# Shaping a nanobody's interface with a diguanylate cyclase

The starting design was a 115-residue nanobody (VHH) modelled against the strands, loops and neighbouring helix of a diguanylate cyclase from Gammaproteobacteria. All structures and binding effects here are model predictions, and experiments might show otherwise.

Target sequence: MQYVTTPPLSLIAIDLDHFKAINDQYNHQVGDAVLKEFVHLVQKLLRPSDLLSRTGGEEFAVLLPDTDLEEAGQIAERLRQRLEHCVLAVERQQIRVTISLGVAQYHHPNETIKDWFNSADTLLYRAKRNGRNRVEVEPH

Starting nanobody: QVQLVESGGALVQPGGSLRLSCAASGFTFGILLIRWYRQAPGKEREWVAGMLPEFNGTSYEDSVKGRFTISRDDARNTVYLQMNSLKPEDTAVYYCNVRSGKEYWGQGTQVTVSS

The two are predicted to dock like this:
């Protein structure tokens, strides 16, 4: 058995549910404002050392240093719940949006960075398939 | 063999600027996370800034936000910390930290801000 002393590191992959529908119903300016407000809300819930990054049009990743899988799952659920119960006031509109999230811990030494991101992405896809507005966490 | 070598630490007056460098070599995995930490005498090491190169993400400790900028030069395999509007409270040994499979630390470079 290998004892790893490296601090834990976790990743949350995030996708805004039905974001294309927001752009279609309103316009791209409203969609962009939704993304900005989403970022603002998420950053308020994260520690300064956590890293939020946009990975696609409505896709985001949150890197959580010093955070194991259980803690990361709790953070992801808190983000999901905040969005679920929030009304975004953007561009004179009141918009509700939910998020789907996939959570994976970085496993060293045999996991590549690509494998780790793919694991979180697979879990995110599962969250979307299982009804959206949910967190899927890597199995133990 | 993985090596991280910091440089650029100096004595500087309040309000001045410095650029710290961290030369990285020997990595066999891609660099996942790059961070700067600092440790003032008699205090615990504290996180200052971080960068997620894969997604161009950056983050900063509140007390340095707007004054410090982390950046990377891929061609030179070097990470920088540009420090502007330096204050006496910024006096510390600054450490480069890289996550690439394992986590690696440099030896540190001393920054002193004093009149």
């Amino acid at each position: 058995m290998q004892y790893v002393t490296t601090p834990p590191l976790s990743l949350i992959a995030i996708d805004l549910d039905h974001f294309k529908a927001i752009n279609d119903q309103y316009n791209h300016q409203v969609g962009d404002a939704v993304l900005k407000e989403f970022v603002h809300l998420v950053q308020k819930l994260l520690r300064p050392s956590d890293l939020l990054s946009r990975t696609g049009g409505e896709e985001f990743a949150v890197l959580l240093p010093d955070t194991d899988l259980e803690e990361a799952g709790q953070i992801a659920e808190r983000l999901r719940q905040r969005l679920e119960h929030c009304v975004l006031a953007v561009e004179r509109q009141q918009i509700r949006v939910t998020i789907s999230l996939g959570v994976a811990q970085y496993h060293h030494p045999n996991e590549t960075i690509k494998d780790w991101f793919n694991s979180a992405d697979t879990l995110l896809y599962r969250a979307k398939r299982n009804g959206r507005n949910r967190v899927e966490v890597e199995p133990h | 063999q993985v090596q991280l070598v910091e440089s650029g630490g100096a004595l500087v007056q309040p309000g001045g600027s410095l650029r710290l460098s961290c030369a990285a070599s020997g990595f066999t995995f891609g660099i996942l996370l790059i961070r700067w930490y600092r440790q003032a005498p008699g205090k615990e090491r504290e996180w200052v800034a971080g960068m997620l190169p894969e997604f161009n993400g950056t983050s900063y400790e509140d007390s340095v936000k707007g004054r410090f900028t982390i950046s990377r030069d891929d061609a030179r395999n070097t990470v920088y910390l540009q420090m502007n509007s330096l204050k006496p409270e910024d006096t510390a040994v600054y450490y480069c930290n890289v996550r690439s499979g394992k986590e690696y630390w440099g030896q540190g470079t001393q920054v002193t801000v004093s009149s």

Residues are numbered sequentially along each chain, without an antibody numbering scheme.

In the binder's first loop, CDR1, Leu32 rested on target Ile113 and Trp116, and Leu33 on target Leu63. In CDR2, Leu52 also met target Leu63, Phe55 reached target Ser53, Thr55 and Phe117, and Ser59 lay against target Leu51. Framework Trp47 covered target Pro48 and Ser49. In CDR3, Arg99 touched target Thr6, Pro7, Leu9 and Tyr106, and Glu103 leaned on target Pro7.

## CDR1 and CDR2 against the helix and strands

The first variant changed binder leucine 32 to tyrosine and glycine 57 to tryptophan. Leu32 had sat on target Ile113 and Trp116, while Gly57 had only grazed target Leu51 and Ser53. With these mutations, the binder ranked far below the starting design in predicted binding. It could not be placed reliably on the target, so no contacts explained the loss, though either larger side chain may have crowded the interface.

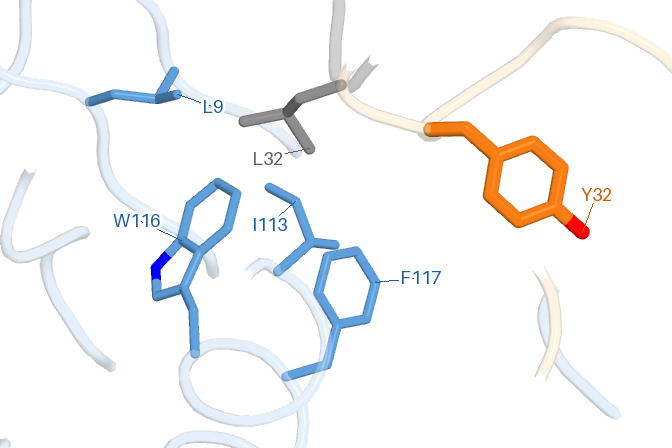
Binder leucine 32 to tyrosine near target Ile113 and Trp116, with the old side chain gray, the new one orange and target residues blue. The close-ups each come from a single predicted structure, whose polar contacts are dashed; the discussion ignores those that don't recur across predictions.

The next variant, also made from the start, changed binder leucine 52 to asparagine, serine 59 to proline and lysine 102 to arginine. The old residues had touched target Leu63, Leu51 and, faintly, Thr6, respectively. The computed verdict on binding was strongly unfavorable, and no dependable pose emerged. Asparagine may have suited the nonpolar surface poorly, or proline may have strained the backbone.

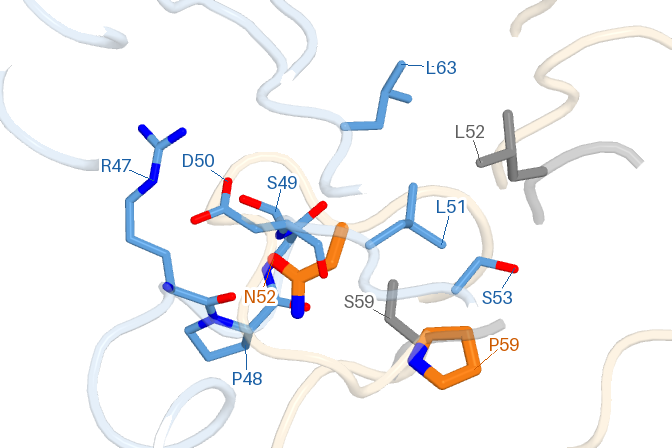
Binder serine 59 to proline and leucine 52 to asparagine, laid onto the earlier pose near target Pro48, Leu51 and Leu63.

## CDR3 and the neighbouring nonpolar patch

Binder glycine 101 was then changed to arginine, and lysine 102 to leucine. They had merely brushed target Tyr106 and Thr6, respectively. As a result, a great deal of predicted affinity was gained, and this became the best design so far.

Arg101 lay against target Pro109 and hydrogen-bonded to its backbone, while Leu102 settled on target Thr6, which binder Arg99 released. Elsewhere, binder Leu33 gained target Pro65, and binder Phe55 gained target Ala61. Arginine's length probably let it reach a loop that glycine could not, although this variant did not separate the two mutations.

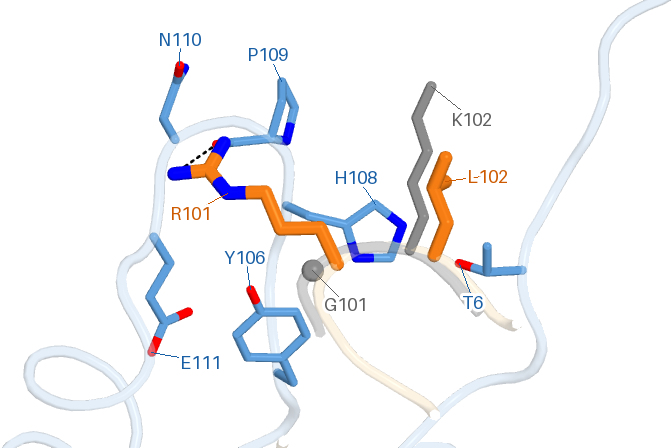
Binder glycine 101 to arginine and lysine 102 to leucine, near target Thr6, Tyr106 and Pro109.

On that background, binder leucine 32 was changed to valine and glutamate 103 to threonine. Leu32 had been nestled among target Leu9, Tyr106, Ile113 and Trp116, and Glu103 had touched target Pro7. The pair left the nanobody a weaker predicted binder and was dropped. Val32 exchanged target Tyr106 for Leu63, and Thr103 gave up target Pro7 for hydrogen bonds to the backbone of target Thr5. The new contacts apparently did not repay the lost packing.

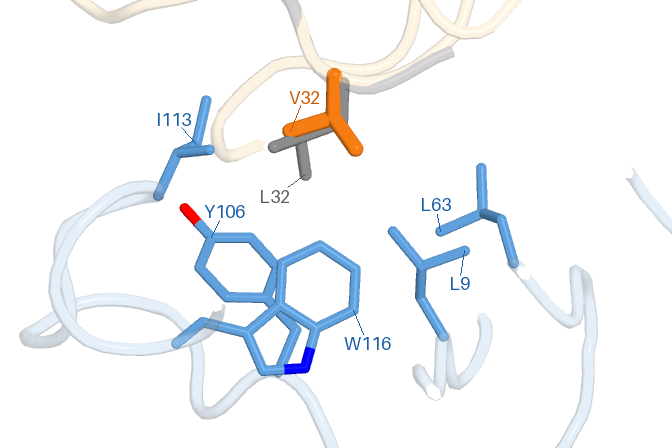
Binder leucine 32 to valine among target Leu9, Leu63, Tyr106, Ile113 and Trp116.

## CDR2 on the strands, CDR3 on the loops

A single mutation changed binder leucine 52, which lay on target Leu51 and Leu63, to valine. Modelled binding afterward was stronger, and Val52 joined the best design so far. Valine kept the same partners, while binder Phe55 lost its backbone hydrogen bond to target Ser53 and binder Leu102 left target Thr6. These contacts did not explain the gain; perhaps the shorter side chain fitted with less strain.

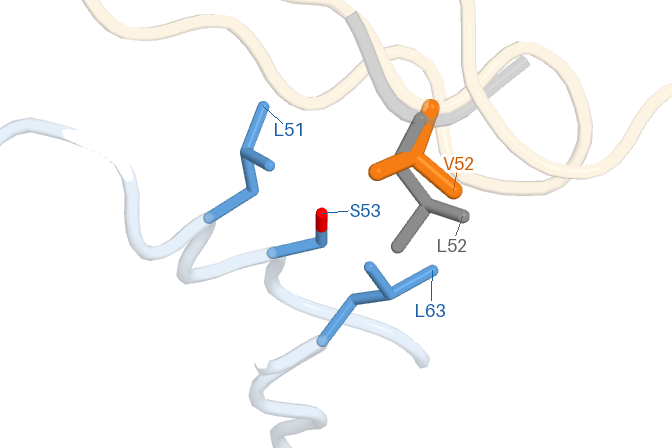
Binder leucine 52 to valine beside target Leu51, Ser53 and Leu63.

Another variant changed binder valine 52 to proline, arginine 99 to alanine and arginine 101 to serine. Val52 had covered target Leu51 and Leu63, Arg99 had touched target Leu9 and bonded to the backbone of target Pro7, and Arg101 had rested on target Pro109. Due to these mutations, the predicted interaction was severely undermined. No reliable placement was found. Shortening both arginines plausibly cost CDR3 its reach, but proline could also have distorted CDR2.

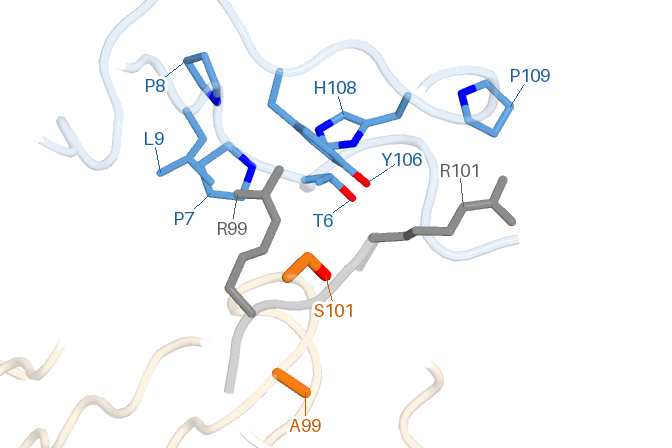
Binder arginine 99 to alanine and arginine 101 to serine, laid onto the earlier pose near target Pro7, Leu9 and Pro109.

Next came binder phenylalanine 55 to histidine, arginine 99 to glutamate and arginine 101 to isoleucine. Phe55 had contacted target Ser53, Thr55, Ala61 and Phe117, and the arginines had held target Pro7, Leu9 and Pro109. With these changes, the binder was predicted to rank far below the best design so far. Its pose was too uncertain to interpret, leaving the more polar ring, the reversed charge and the loss of Arg101 all as possible causes.

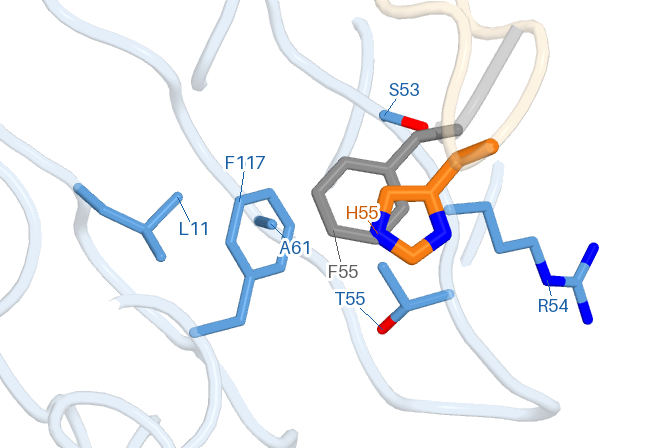
Binder phenylalanine 55 to histidine near target Ser53, Thr55, Ala61 and Phe117.

A further variant changed binder valine 52 to isoleucine, glycine 57 to serine and arginine 101 to glycine. Val52 had met target Leu51 and Leu63, Gly57 had skimmed target Leu51 through Ser53, and Arg101 had touched target Pro109. For this combination, the computed binding verdict was unfavorable.

Ile52 kept valine's partners and Ser57 hydrogen-bonded to target Ser53, but Gly101 no longer reached target Pro109. Binder Leu102 gained target Val4 and Thr6, and binder Leu32 shifted from target Tyr106 to Leu63. Losing the arginine may have outweighed the additions.

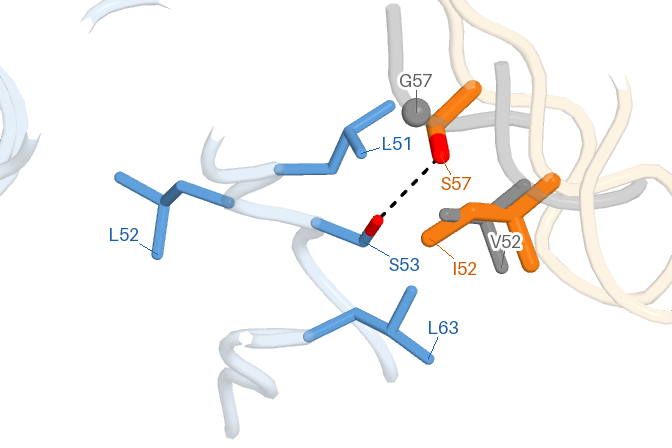
Binder valine 52 to isoleucine and glycine 57 to serine, beside target Leu51, Ser53 and Leu63.

Within CDR2, glycine 57 was changed to isoleucine, threonine 58 to leucine and serine 59 to asparagine. Gly57 and Thr58 had made only glancing contact around target Leu51, whereas Ser59 had pressed on it and bonded to the backbone of target Pro48. As a result, much of the predicted affinity was lost.

Ile57 met target Leu51 and Ser53, Leu58 found no lasting partner, and Asn59 kept the hydrogen bond without the packing. Despite some new contacts elsewhere, binder Leu32 lost target Leu9 and Tyr106, and binder Leu33 lost target Pro65. The bulkier segment may have nudged CDR1 out of place.

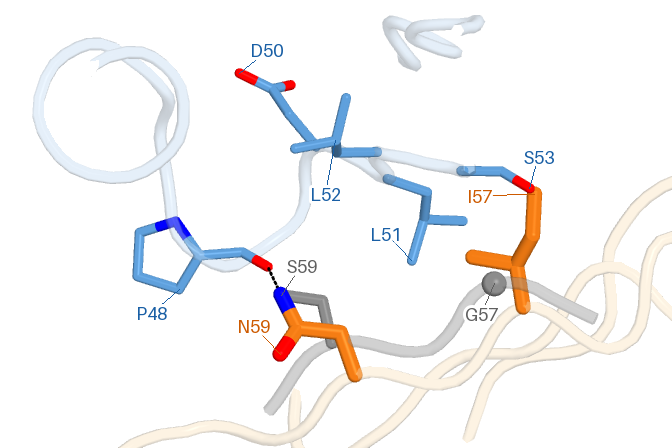
Binder serine 59 to asparagine and glycine 57 to isoleucine, near target Pro48, Leu51 and Ser53.

Binder phenylalanine 55 to arginine was then paired with arginine 101 to threonine. The ring had lain against target Ser53, Thr55, Ala61 and Phe117, and Arg101 against target Pro109. These mutations left the nanobody a much weaker binder in the prediction. Arg55 retained target Ser53 and Thr55 but lost the nonpolar partners, and Thr101 fell short of target Pro109. Binder Leu32 and Val52 also shed contacts. A charge probably suited the ring's site poorly, though either mutation could have driven the loss.

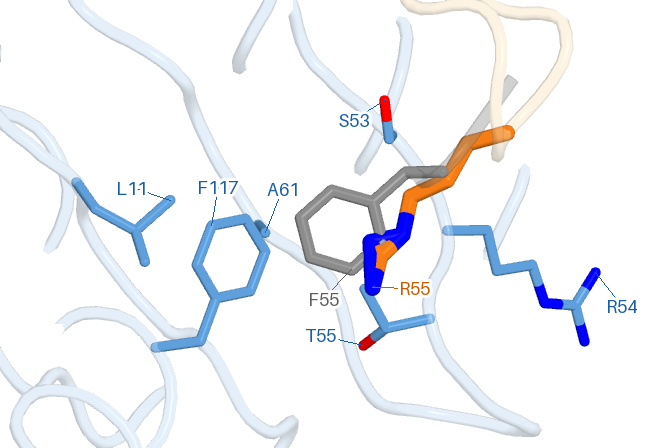
Binder phenylalanine 55 to arginine near target Ser53, Thr55, Ala61 and Phe117.

Binder arginine 101, which rested on target Pro109, was next changed to glycine alone. Predicted binding afterward was far weaker. Gly101 only grazed target Thr6 and His108, binder Phe29 met that same histidine, and binder Glu103 came close to the similarly negative target Asp66. This isolated the value of Arg101, which probably lay in its reach and perhaps its charge. The milder loss when Ile52 and Ser57 accompanied this mutation suggested that they had partly compensated.

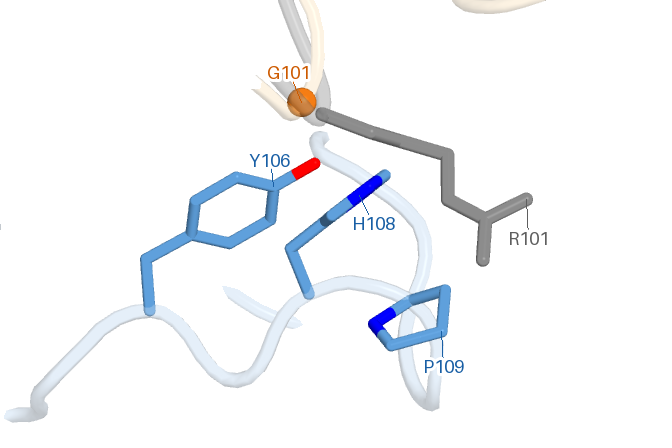
Binder arginine 101 to glycine beside target Tyr106, His108 and Pro109.

## The surface shared by CDR1 and CDR2

The next variant changed binder leucine 32 to aspartate and serine 59 to arginine. Leu32 had touched target Leu9, Tyr106, Ile113 and Trp116, and Ser59 had engaged target Pro48 and Leu51. Due to this pair, the modelled interaction was badly undermined, and no trustworthy pose remained. Burying a carboxylate among nonpolar groups is generally costly and may have been so here, though arginine might also have been too large for the serine's site.

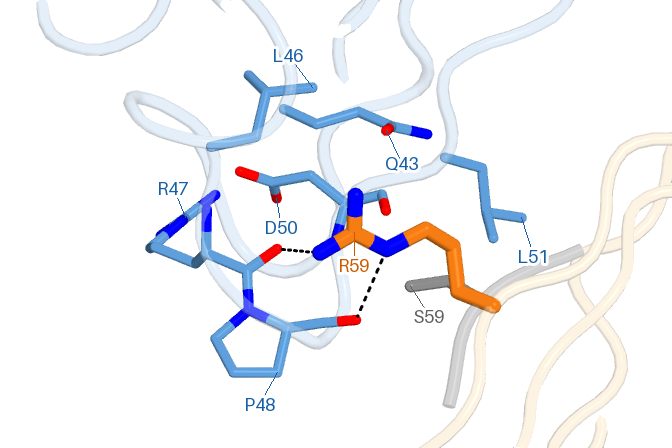
Binder serine 59 to arginine near target Arg47, Pro48, Asp50 and Leu51.

Another changed binder leucine 32 to isoleucine, phenylalanine 55 to tryptophan and glycine 57 to threonine. Leu32 had occupied the same nonpolar patch, Phe55 had touched target Ser53, Thr55, Ala61 and Phe117, and Gly57 had skimmed target Leu51 through Ser53. With these mutations, the binder ranked above the best design so far in predicted binding, and all were carried forward.

Ile32 held target Leu9, Ile113 and Trp116. Trp55 traded target Thr55 and Phe117 for Leu11 and Leu63, and Thr57 settled on target Leu51. Binder Arg35 formed a salt bridge with target Asp66, while the backbones of binder Leu4 and Glu103 bonded to target Gln2 and Thr5, respectively. Fuller coverage of the nonpolar strands probably helped, but no single mutation could be credited.

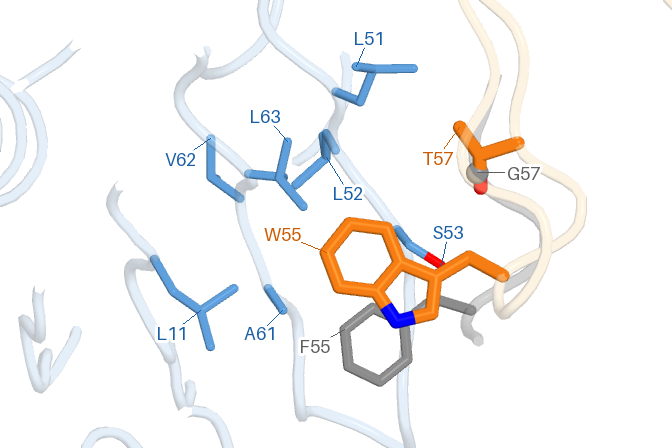
Binder phenylalanine 55 to tryptophan and glycine 57 to threonine, near target Leu11, Leu51, Ala61 and Leu63.

In that design, binder arginine 35, the salt-bridge partner of target Asp66, was changed to histidine. As a result, predicted affinity fell. His35 only brushed target Ser49, Leu51 and Pro65. Nearby contacts rearranged, with binder Trp55 losing target Leu11, binder Thr57 losing target Leu51, and binder Ser59 losing its bond to target Pro48. Shorter and mostly uncharged, histidine probably could not replace the ion pair.

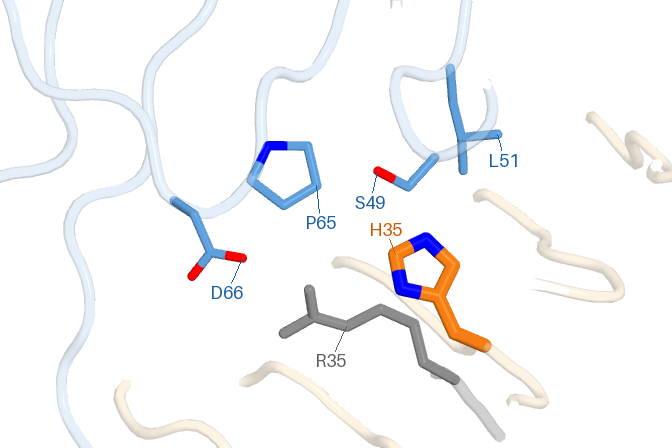
Binder arginine 35 to histidine near target Ser49, Leu51, Pro65 and Asp66.

With Arg35 retained, binder leucine 33 was changed to isoleucine, glycine 50 to serine and serine 100 to methionine. Leu33 had covered target Leu63 and Pro65, while Gly50 and Ser100 had scarcely reached target Leu51 and Tyr106, respectively. The computed verdict on binding was unfavorable. Ile33 kept the same partners, Met100 added none, and binder Ile32 gained target Leu63. Ser50 met target Leu51 as binder Thr57 lost it. These exchanges offered no clear explanation.

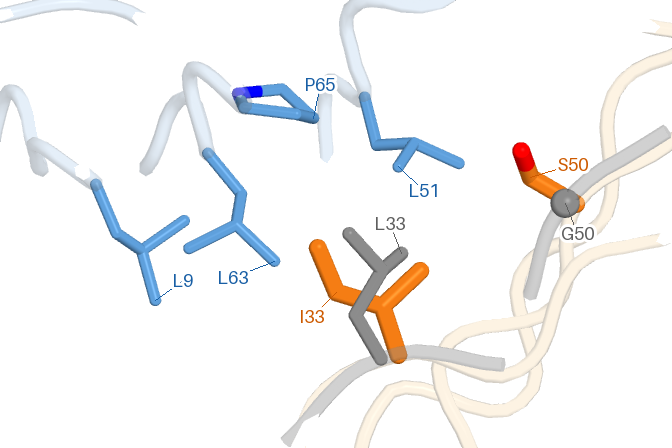
Binder leucine 33 to isoleucine and glycine 50 to serine, near target Leu51, Leu63 and Pro65.

## The whole interface

The best design overall carried Ile32, Val52, Trp55, Thr57, Arg101 and Leu102. Its interface was modelled with confidence, and its predicted binding was far better than at the start.

Final nanobody: QVQLVESGGALVQPGGSLRLSCAASGFTFGIILIRWYRQAPGKEREWVAGMVPEWNTTSYEDSVKGRFTISRDDARNTVYLQMNSLKPEDTAVYYCNVRSRLEYWGQGTQVTVSS

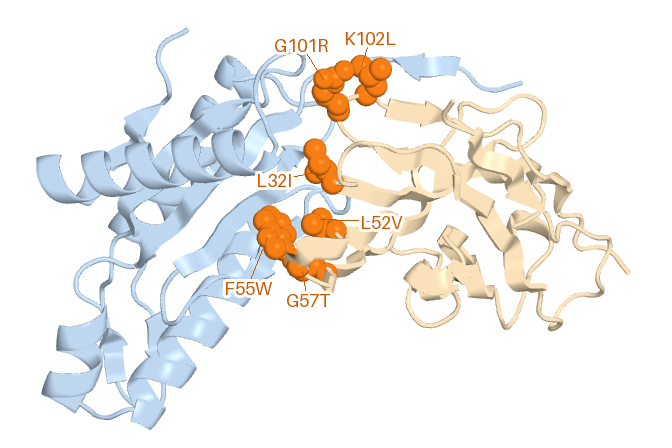
The final complex, with the target pale blue, the binder pale orange and side chains that differ from the start as orange spheres.

For this target, the predictions favored a nonpolar centre. On the binder, that meant isoleucine or leucine at 32 against target Ile113 and Trp116, leucine at 33 over target Leu63 and Pro65, compact valine at 52, and a large aromatic at 55 near target Ala61. Modest side chains, binder Thr57 and Ser59, fitted around target Leu51.

At the edges, the predictions favored long, positive side chains. Single mutations supported binder Arg35, opposite target Asp66, and binder Arg101, which lay on target Pro109 earlier and Tyr106 in the final complex. Binder Arg99 and Leu102 contacted the target's N-terminal stretch, as did the backbones of binder Glu103 and Trp105, though none of these was tested alone.

The predictions argued most directly against shortening binder Arg35 or Arg101. More tentatively, since these mutations came in groups, they disfavored charge at binder positions 32 or 55, an aromatic ring at 32 or 57, proline at 52 or 59, and added bulk across 57 to 59.